# Side-chain chemistry at a nanobody interface with an EF-hand domain-containing protein

The surface covered by the binder consisted mostly of β-strands and their connecting loops, with hydrophobic side chains set among charged ones. It belonged to an EF-hand domain-containing protein from a Deltaproteobacteria bacterium, and the binder was a nanobody.

Target sequence: MSIIDLTNMAMEDTFEATILPKGEEAKLRLINIVTGTDKNNEAYMMPFFESVDDPYCKEFGDYLPLPNSDMSPKKLNDSKNRINSFLAAFDIDGSKEIVIEEVRGNEGWAILGIGTDQSDQPVNKISRYSSGQ

Starting nanobody: EVQLVESGGGVVQPGGSLRLSCAASGSDDSISAMAWYRQAPGKQRELVALILRRGYTYSADSVKGRFTISRVNAKDTVYLQMNSLRPEDTALYYCYMFYFTPEYPDDYWGQGTLVTVSS

Here is the predicted structure of the unmutated complex.
Amino acid sequence: MSIIDLTNMAMEDTFEATILPKGEEAKLRLINIVTGTDKNNEAYMMPFFESVDDPYCKEFGDYLPLPNSDMSPKKLNDSKNRINSFLAAFDIDGSKEIVIEEVRGNEGWAILGIGTDQSDQPVNKISRYSSGQ
Amino acid sequence: EVQLVESGGGVVQPGGSLRLSCAASGSDDSISAMAWYRQAPGKQRELVALILRRGYTYSADSVKGRFTISRVNAKDTVYLQMNSLRPEDTALYYCYMFYFTPEYPDDYWGQGTLVTVSS
């Protein structure tokens, strides 16, 4: 007999990481910031986030090129604006050296979008950080 | 105390494949993120690929489509499958892991495993 019977095993009762809805504001917790340089030796930082309210939400990150003197005026301005919004949203003082270990766990709000990871699976992304007022 | 043990480095011809592995020992909790960095002689250490606990992944543009990061069986073990290797992939490859918890030191680095791609 060539039968596989899974009818008694509740095959649909599984846990998968959730994706928060596009366009909604979500409360996030900053879990780490990693830094690096791209193929052109230009520095960046990547903050990573989890949802404060949904423990099953898939973690995700943002990609923030750091300002440098080789950037075009528009790229430099966009870099600064997004970084300032991130810092303000997560109550991080950018007027002094940022100690990553001291800002882990900070909470903030952002409007989320949906993108894809390298396996073409959905993942949240930051559309914009919520700057408060 | 968490210790990272890397393996899988070696010498390979261009177009070849290698699989790196890294395991954390001494860990009591799930690690929040696992990553591979590399450093070629005379260059800065660069992030190659990163994977978060629930499957978020990132890969540098230079390796996208050729390298795949994975975690197997939700253990504190990370793999880097490296395909279509090129001479510019020659570097010392470091395992990196971090916990998200205020009770632990947050970042751990391996000692590195050498990958040499040469004809």

Numbering runs sequentially along each chain, without an antibody numbering scheme. All structures and binding outcomes here were computed, and none was measured. Each trial made substitutions in the baseline, the best nanobody up to that point, and was compared with it.

## 1. p.Phe98Leu

With p.Phe98Leu in CDR3, the nanobody was expected to be a weaker binder. Its phenylalanine had rested against target Asn32. The variant could not be placed reliably on the target, so leucine's contacts were unknown and the cause stayed open. The starting design remained the baseline.

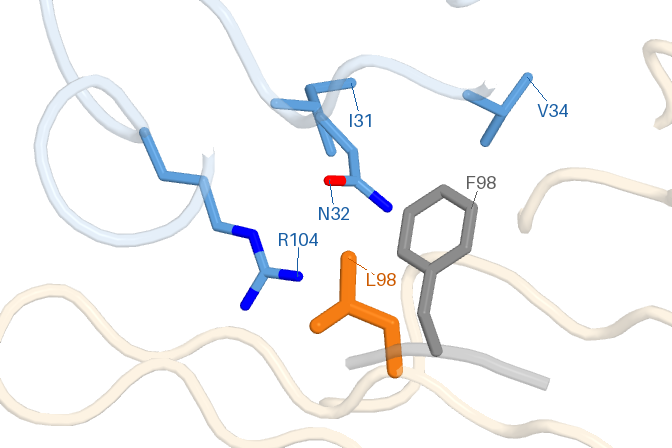
Close-up of p.Phe98Leu, with the old side chain in gray, the new one in orange and target Ile31, Asn32, Val34 and Arg104 in blue. These views use one predicted model apiece and draw its polar contacts as dashes; the text goes by what most predictions agree on, which may be fewer bonds.

## 2. p.Tyr56Phe and p.Asp107Asn

Together, p.Tyr56Phe in CDR2 and p.Asp107Asn in CDR3 came out behind in the prediction. Binder Tyr56 had lain against target Phe48, Glu59, Phe60, Gly61 and Val123. Binder Asp107 had formed a salt bridge with target Arg104, while sitting near the like-charged Glu101. The substitutions removed a hydroxyl and a negative charge, but no dependable model emerged, and neither loss could be blamed individually.

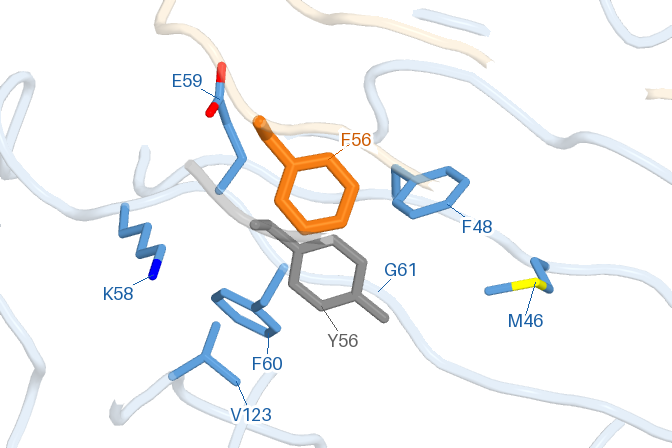
The p.Tyr56Phe site beside target Met46, Phe48, Lys58, Glu59, Phe60, Gly61 and Val123.

## 3. p.Gly55Asp

The modelled interaction got much weaker with p.Gly55Asp in CDR2. Glycine had only grazed target Lys58 and Asp117, and the variant's position was uncertain. Aspartate may have been repelled by target Asp117, or the loop may have needed a backbone shape that glycine adopts more easily.

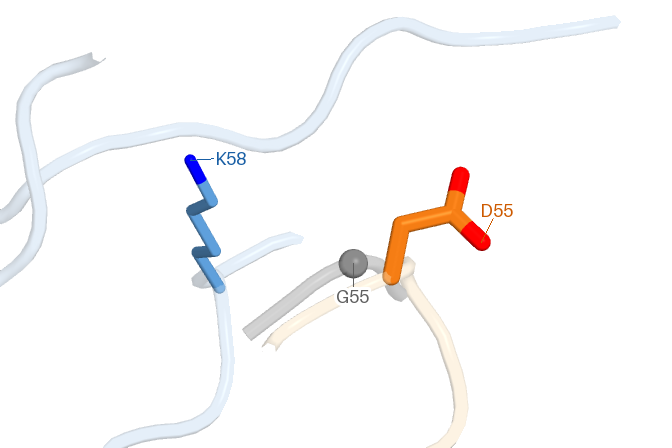
Close-up of p.Gly55Asp with target Lys58.

## 4. p.Tyr56Gly

The CDR2 substitution p.Tyr56Gly came out far behind in the prediction. It removed the entire side chain that had covered target Phe48, Phe60, Val123 and their neighbours. No trustworthy arrangement of the complex was found, but leaving this largely hydrophobic patch uncovered was a plausible cause.

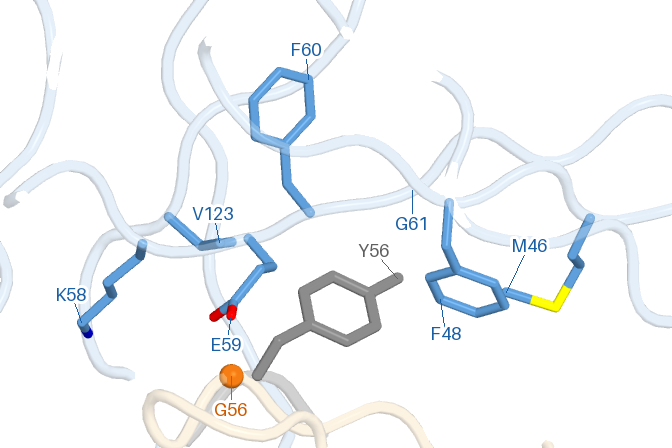
The p.Tyr56Gly site with target Met46, Phe48, Lys58, Glu59, Phe60, Gly61 and Val123.

## 5. p.Arg54Leu

A weaker binder was expected from p.Arg54Leu in CDR2. The arginine had touched target Ala17 and Lys58, hydrogen-bonded to the backbone of Pro55, and held Glu59 through both a salt bridge and its own backbone. Leucine's placement was unresolved, but its nonpolar side chain could supply neither the charge nor the hydrogen-bond donors, which probably mattered.

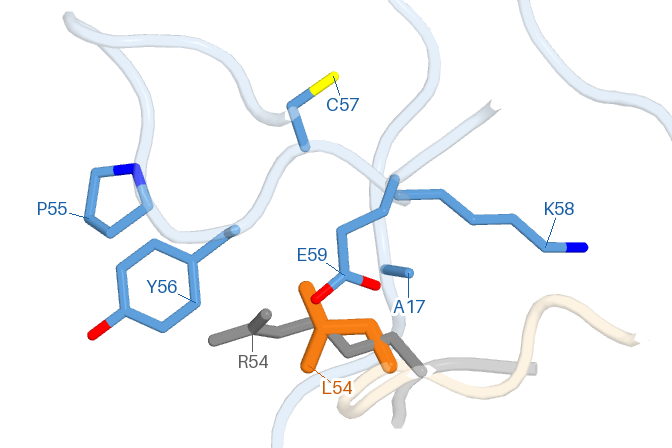
Close-up of p.Arg54Leu among target Ala17, Pro55, Tyr56, Cys57, Lys58 and Glu59.

## 6. p.Leu52Tyr and p.Tyr58Asn

Combining p.Leu52Tyr and p.Tyr58Asn in CDR2 made the modelled interaction much weaker. Binder Leu52 had sat against target Phe48 and Glu59, and binder Tyr58 against target Met46. Crowding at the first site or lost hydrophobic surface at the second could have been responsible, but the pair was tested together and gave no reliable structure. The starting design was still the baseline.

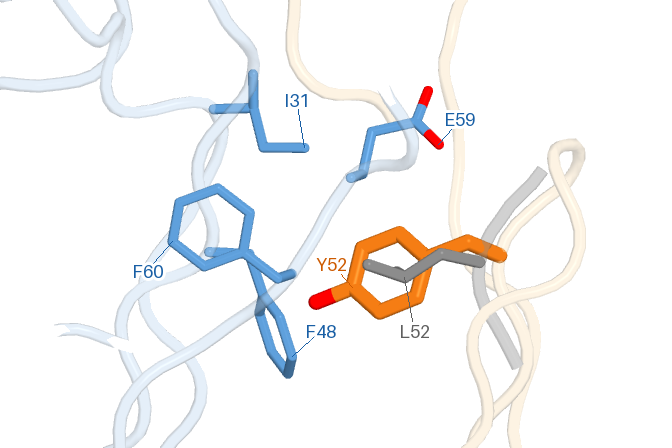
The p.Leu52Tyr variant laid onto the earlier design's pose, with target Ile31, Phe48, Glu59 and Phe60.

## 7. p.Ala33Met

With p.Ala33Met in CDR1, the nanobody was expected to be a much stronger binder. Alanine had made no consistent contact, whereas methionine reached target Val34 and Phe48. Its long, flexible, nonpolar side chain probably filled empty space over these strand residues.

CDR2 also shifted. Binder Thr57 and Ser59 lost their hydrogen bonds to target Gln118, and Thr57 bonded to target Ser119 instead. Binder Tyr56 gained contact with target Asp117, and binder Tyr58 with target Gln118. This variant became the baseline.

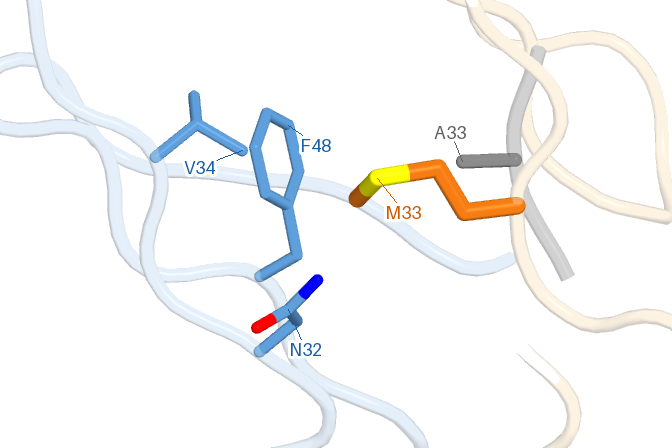
Close-up of p.Ala33Met with target Asn32, Val34 and Phe48.

## 8. p.Arg54Ser

In the prediction, p.Arg54Ser in CDR2 fell far behind. Serine still touched target Lys58 and hydrogen-bonded with Glu59, but it lost the salt bridge, the bond to the Pro55 backbone, and contact with target Ala17 and Tyr56. The new CDR2 contacts with target Asp117, Gln118 and Ser119 also disappeared. Taken with the leucine result, this suggested that the site needed arginine's reach and charge.

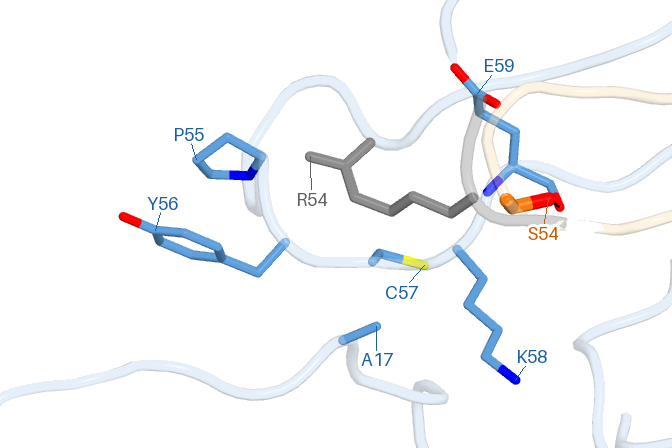
The p.Arg54Ser site among target Ala17, Pro55, Tyr56, Cys57, Lys58 and Glu59.

## 9. p.Leu52Val

The modelled interaction became much weaker with p.Leu52Val in CDR2. Valine touched target Phe48 and Glu59 just as leucine had. Elsewhere, binder Tyr58 moved from target Gln118 to Tyr63, and framework Asp61 lost contact with target Lys39. These changes did not readily explain so large a drop, although the shorter, β-branched valine may have fitted less snugly.

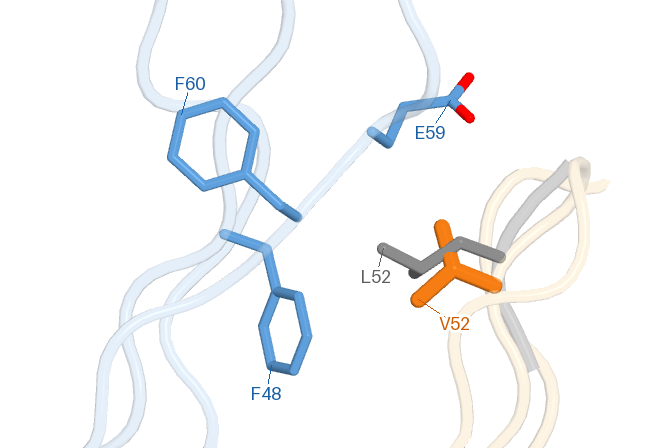
Close-up of p.Leu52Val with target Phe48, Glu59 and Phe60.

## 10. p.Tyr58Phe

The CDR2 substitution p.Tyr58Phe came out ahead in the prediction. Tyrosine had hydrogen-bonded to target Tyr44 and touched Met46 and Gln118. Phenylalanine gave up that bond and nestled against target Tyr44, Met46 and Tyr63. This aromatic and sulfur-containing patch apparently suited a plain ring better than one bearing a hydroxyl. The new baseline carried both Met33 and Phe58.

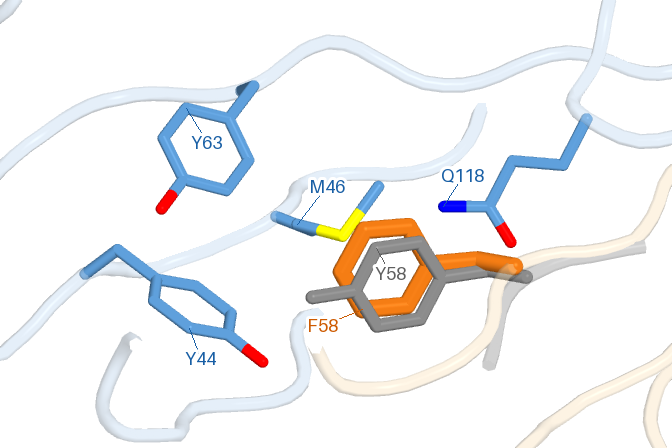
The p.Tyr58Phe site with target Tyr44, Met46, Tyr63 and Gln118.

## 11. p.Ser59Thr and p.Phe98His

The pairing of p.Ser59Thr in CDR2 with p.Phe98His in CDR3 left the modelled interaction about the same. Threonine kept serine's hydrogen bond to target Gln118, which came from the binder's backbone. Histidine retained contact with target Asn32 and Arg104, and replaced phenylalanine's contact with Ile31 by a hydrogen bond to its backbone. Both substitutions may have been tolerated, or their effects may have cancelled. Neither was kept.

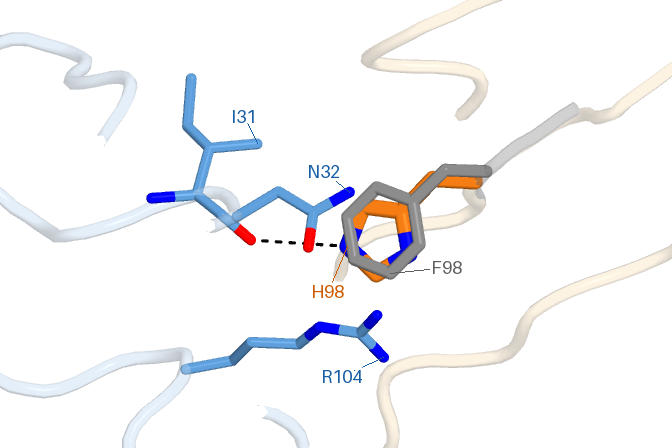
Close-up of p.Phe98His with target Ile31, Asn32 and Arg104.

## 12. p.Phe100Met

With p.Phe100Met in CDR3, the nanobody came out roughly level in the prediction. Phenylalanine had touched target Arg29, Ile31 and Gly105, while methionine reached only Ile31. The ring's extra contacts therefore seemed to contribute little. The baseline stood.

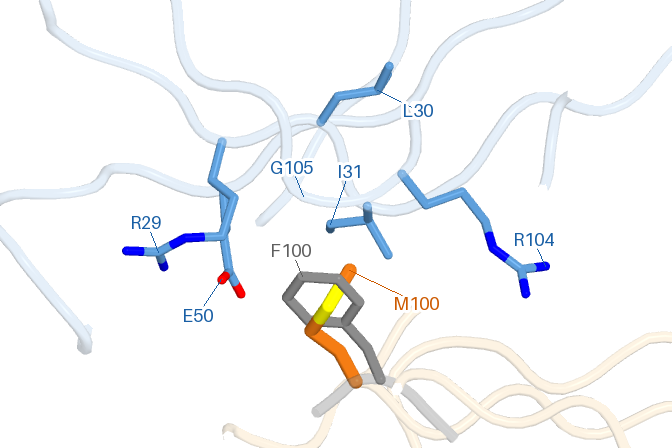
The p.Phe100Met site with target Arg29, Leu30, Ile31, Glu50, Arg104 and Gly105.

## 13. p.Leu50Met and p.Phe58Val

Introducing p.Leu50Met and p.Phe58Val into CDR2 gave what was expected to be a weaker binder. Methionine kept leucine's contact with target Phe48 but lost Val34. Valine kept phenylalanine's contact with target Met46 but lost Tyr44 and Tyr63. Binder Met33 also parted from target Phe48, and binder Asp61 from target Lys39. Thinner hydrophobic coverage was a likely cause, though the two substitutions could not be judged separately. Both were discarded.

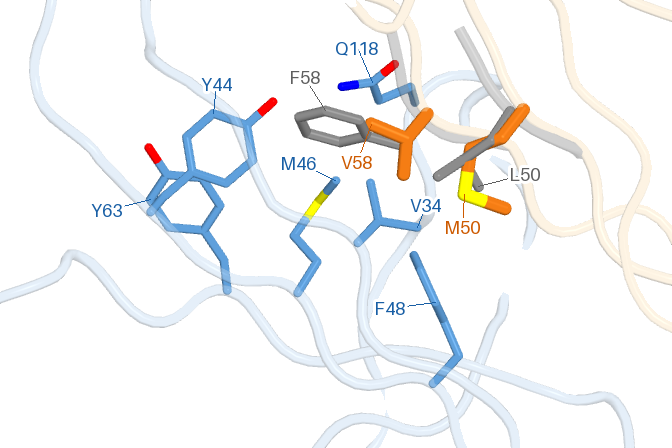
Close-up of p.Phe58Val and p.Leu50Met with target Val34, Tyr44, Met46, Phe48, Tyr63 and Gln118.

## 14. p.Phe98Leu and p.Phe100Arg

The modelled interaction got stronger with p.Phe98Leu and p.Phe100Arg together in CDR3. Leucine preserved phenylalanine's contacts with target Ile31, Asn32 and Arg104. Arginine exchanged the old ring's contacts for a salt bridge with target Glu50, despite lying near the positive Arg29. Binder Tyr96 gained a hydrogen bond to target Arg104, binder Met33 reached target Asn32, and binder Asp61 reached target Asp38.

The salt bridge was a plausible contributor, but arginine was never tested alone. Leu98 by itself had come out behind in the starting design, so its effect may have depended on the surrounding residues. Both substitutions entered the baseline.

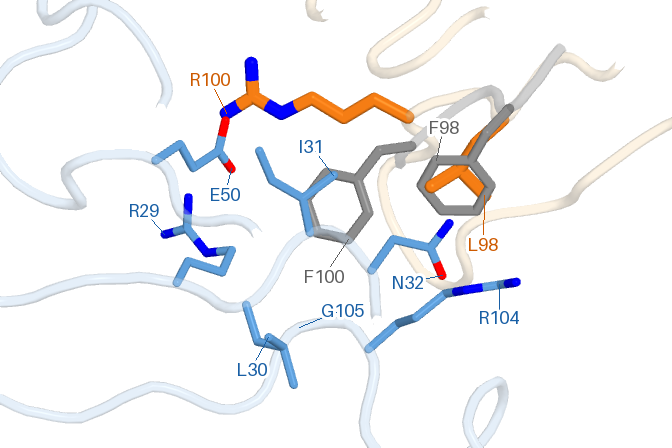
The p.Phe100Arg and p.Phe98Leu sites with target Arg29, Leu30, Ile31, Asn32, Glu50, Arg104 and Gly105.

## 15. p.Asp107Glu

The prediction was essentially unchanged by p.Asp107Glu in CDR3. Glutamate maintained the salt bridge with target Arg104 and, unlike aspartate, was not close to target Glu101. Easing that like-charge encounter brought no evident benefit, and Asp107 was retained.

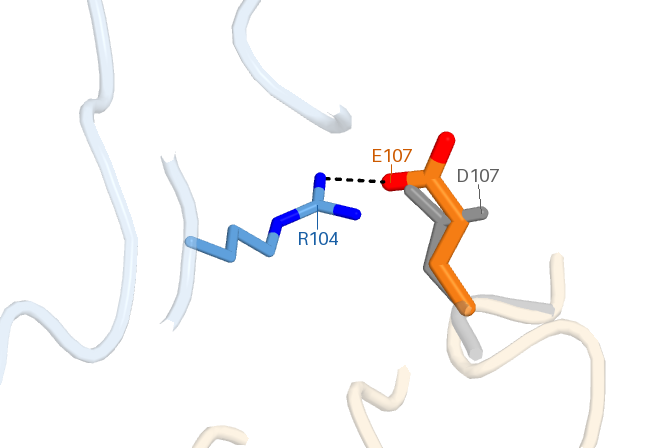
Close-up of p.Asp107Glu with target Arg104.

## The final design and the target's preferences

The best design came from trial 14 and carried p.Ala33Met, p.Tyr58Phe, p.Phe98Leu and p.Phe100Arg. Its interface was modelled with confidence, and it was expected to be a much stronger binder than the starting nanobody.

Final nanobody: EVQLVESGGGVVQPGGSLRLSCAASGSDDSISMMAWYRQAPGKQRELVALILRRGYTFSADSVKGRFTISRVNAKDTVYLQMNSLRPEDTALYYCYMLYRTPEYPDDYWGQGTLVTVSS

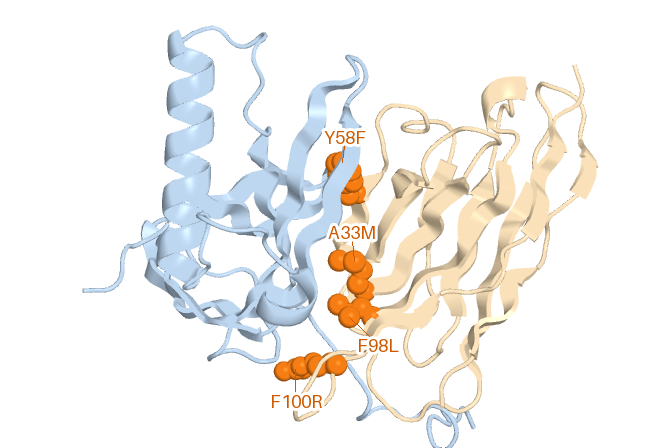
The whole final complex, with the target in pale blue, the binder in pale orange and the side chains that differ from the start as orange spheres.

The predictions favored close hydrophobic coverage of the target's strands. Target Phe48 was central, surrounded by binder Met33, Leu50, Leu52 and Tyr56. A long nonpolar side chain at binder position 33 gave the largest predicted gain, and phenylalanine at 58 suited target Tyr44 and Met46.

Around this core, the predictions favored complementary charges, above all binder Arg54 against target Glu59 and the neighbouring loop backbone. Either acidic residue served at binder position 107, opposite target Arg104. Binder positions 98 and 100 were more accommodating, with leucine and arginine the preferred pair, the latter reaching target Glu50.

The substitutions to avoid, according to the predictions, were those that shortened binder Leu52, replaced Arg54 with leucine or serine, put aspartate in place of Gly55, or stripped the side chain from Tyr56. Small residues at binder position 58 also appeared unfavorable, though they were tested only alongside other changes.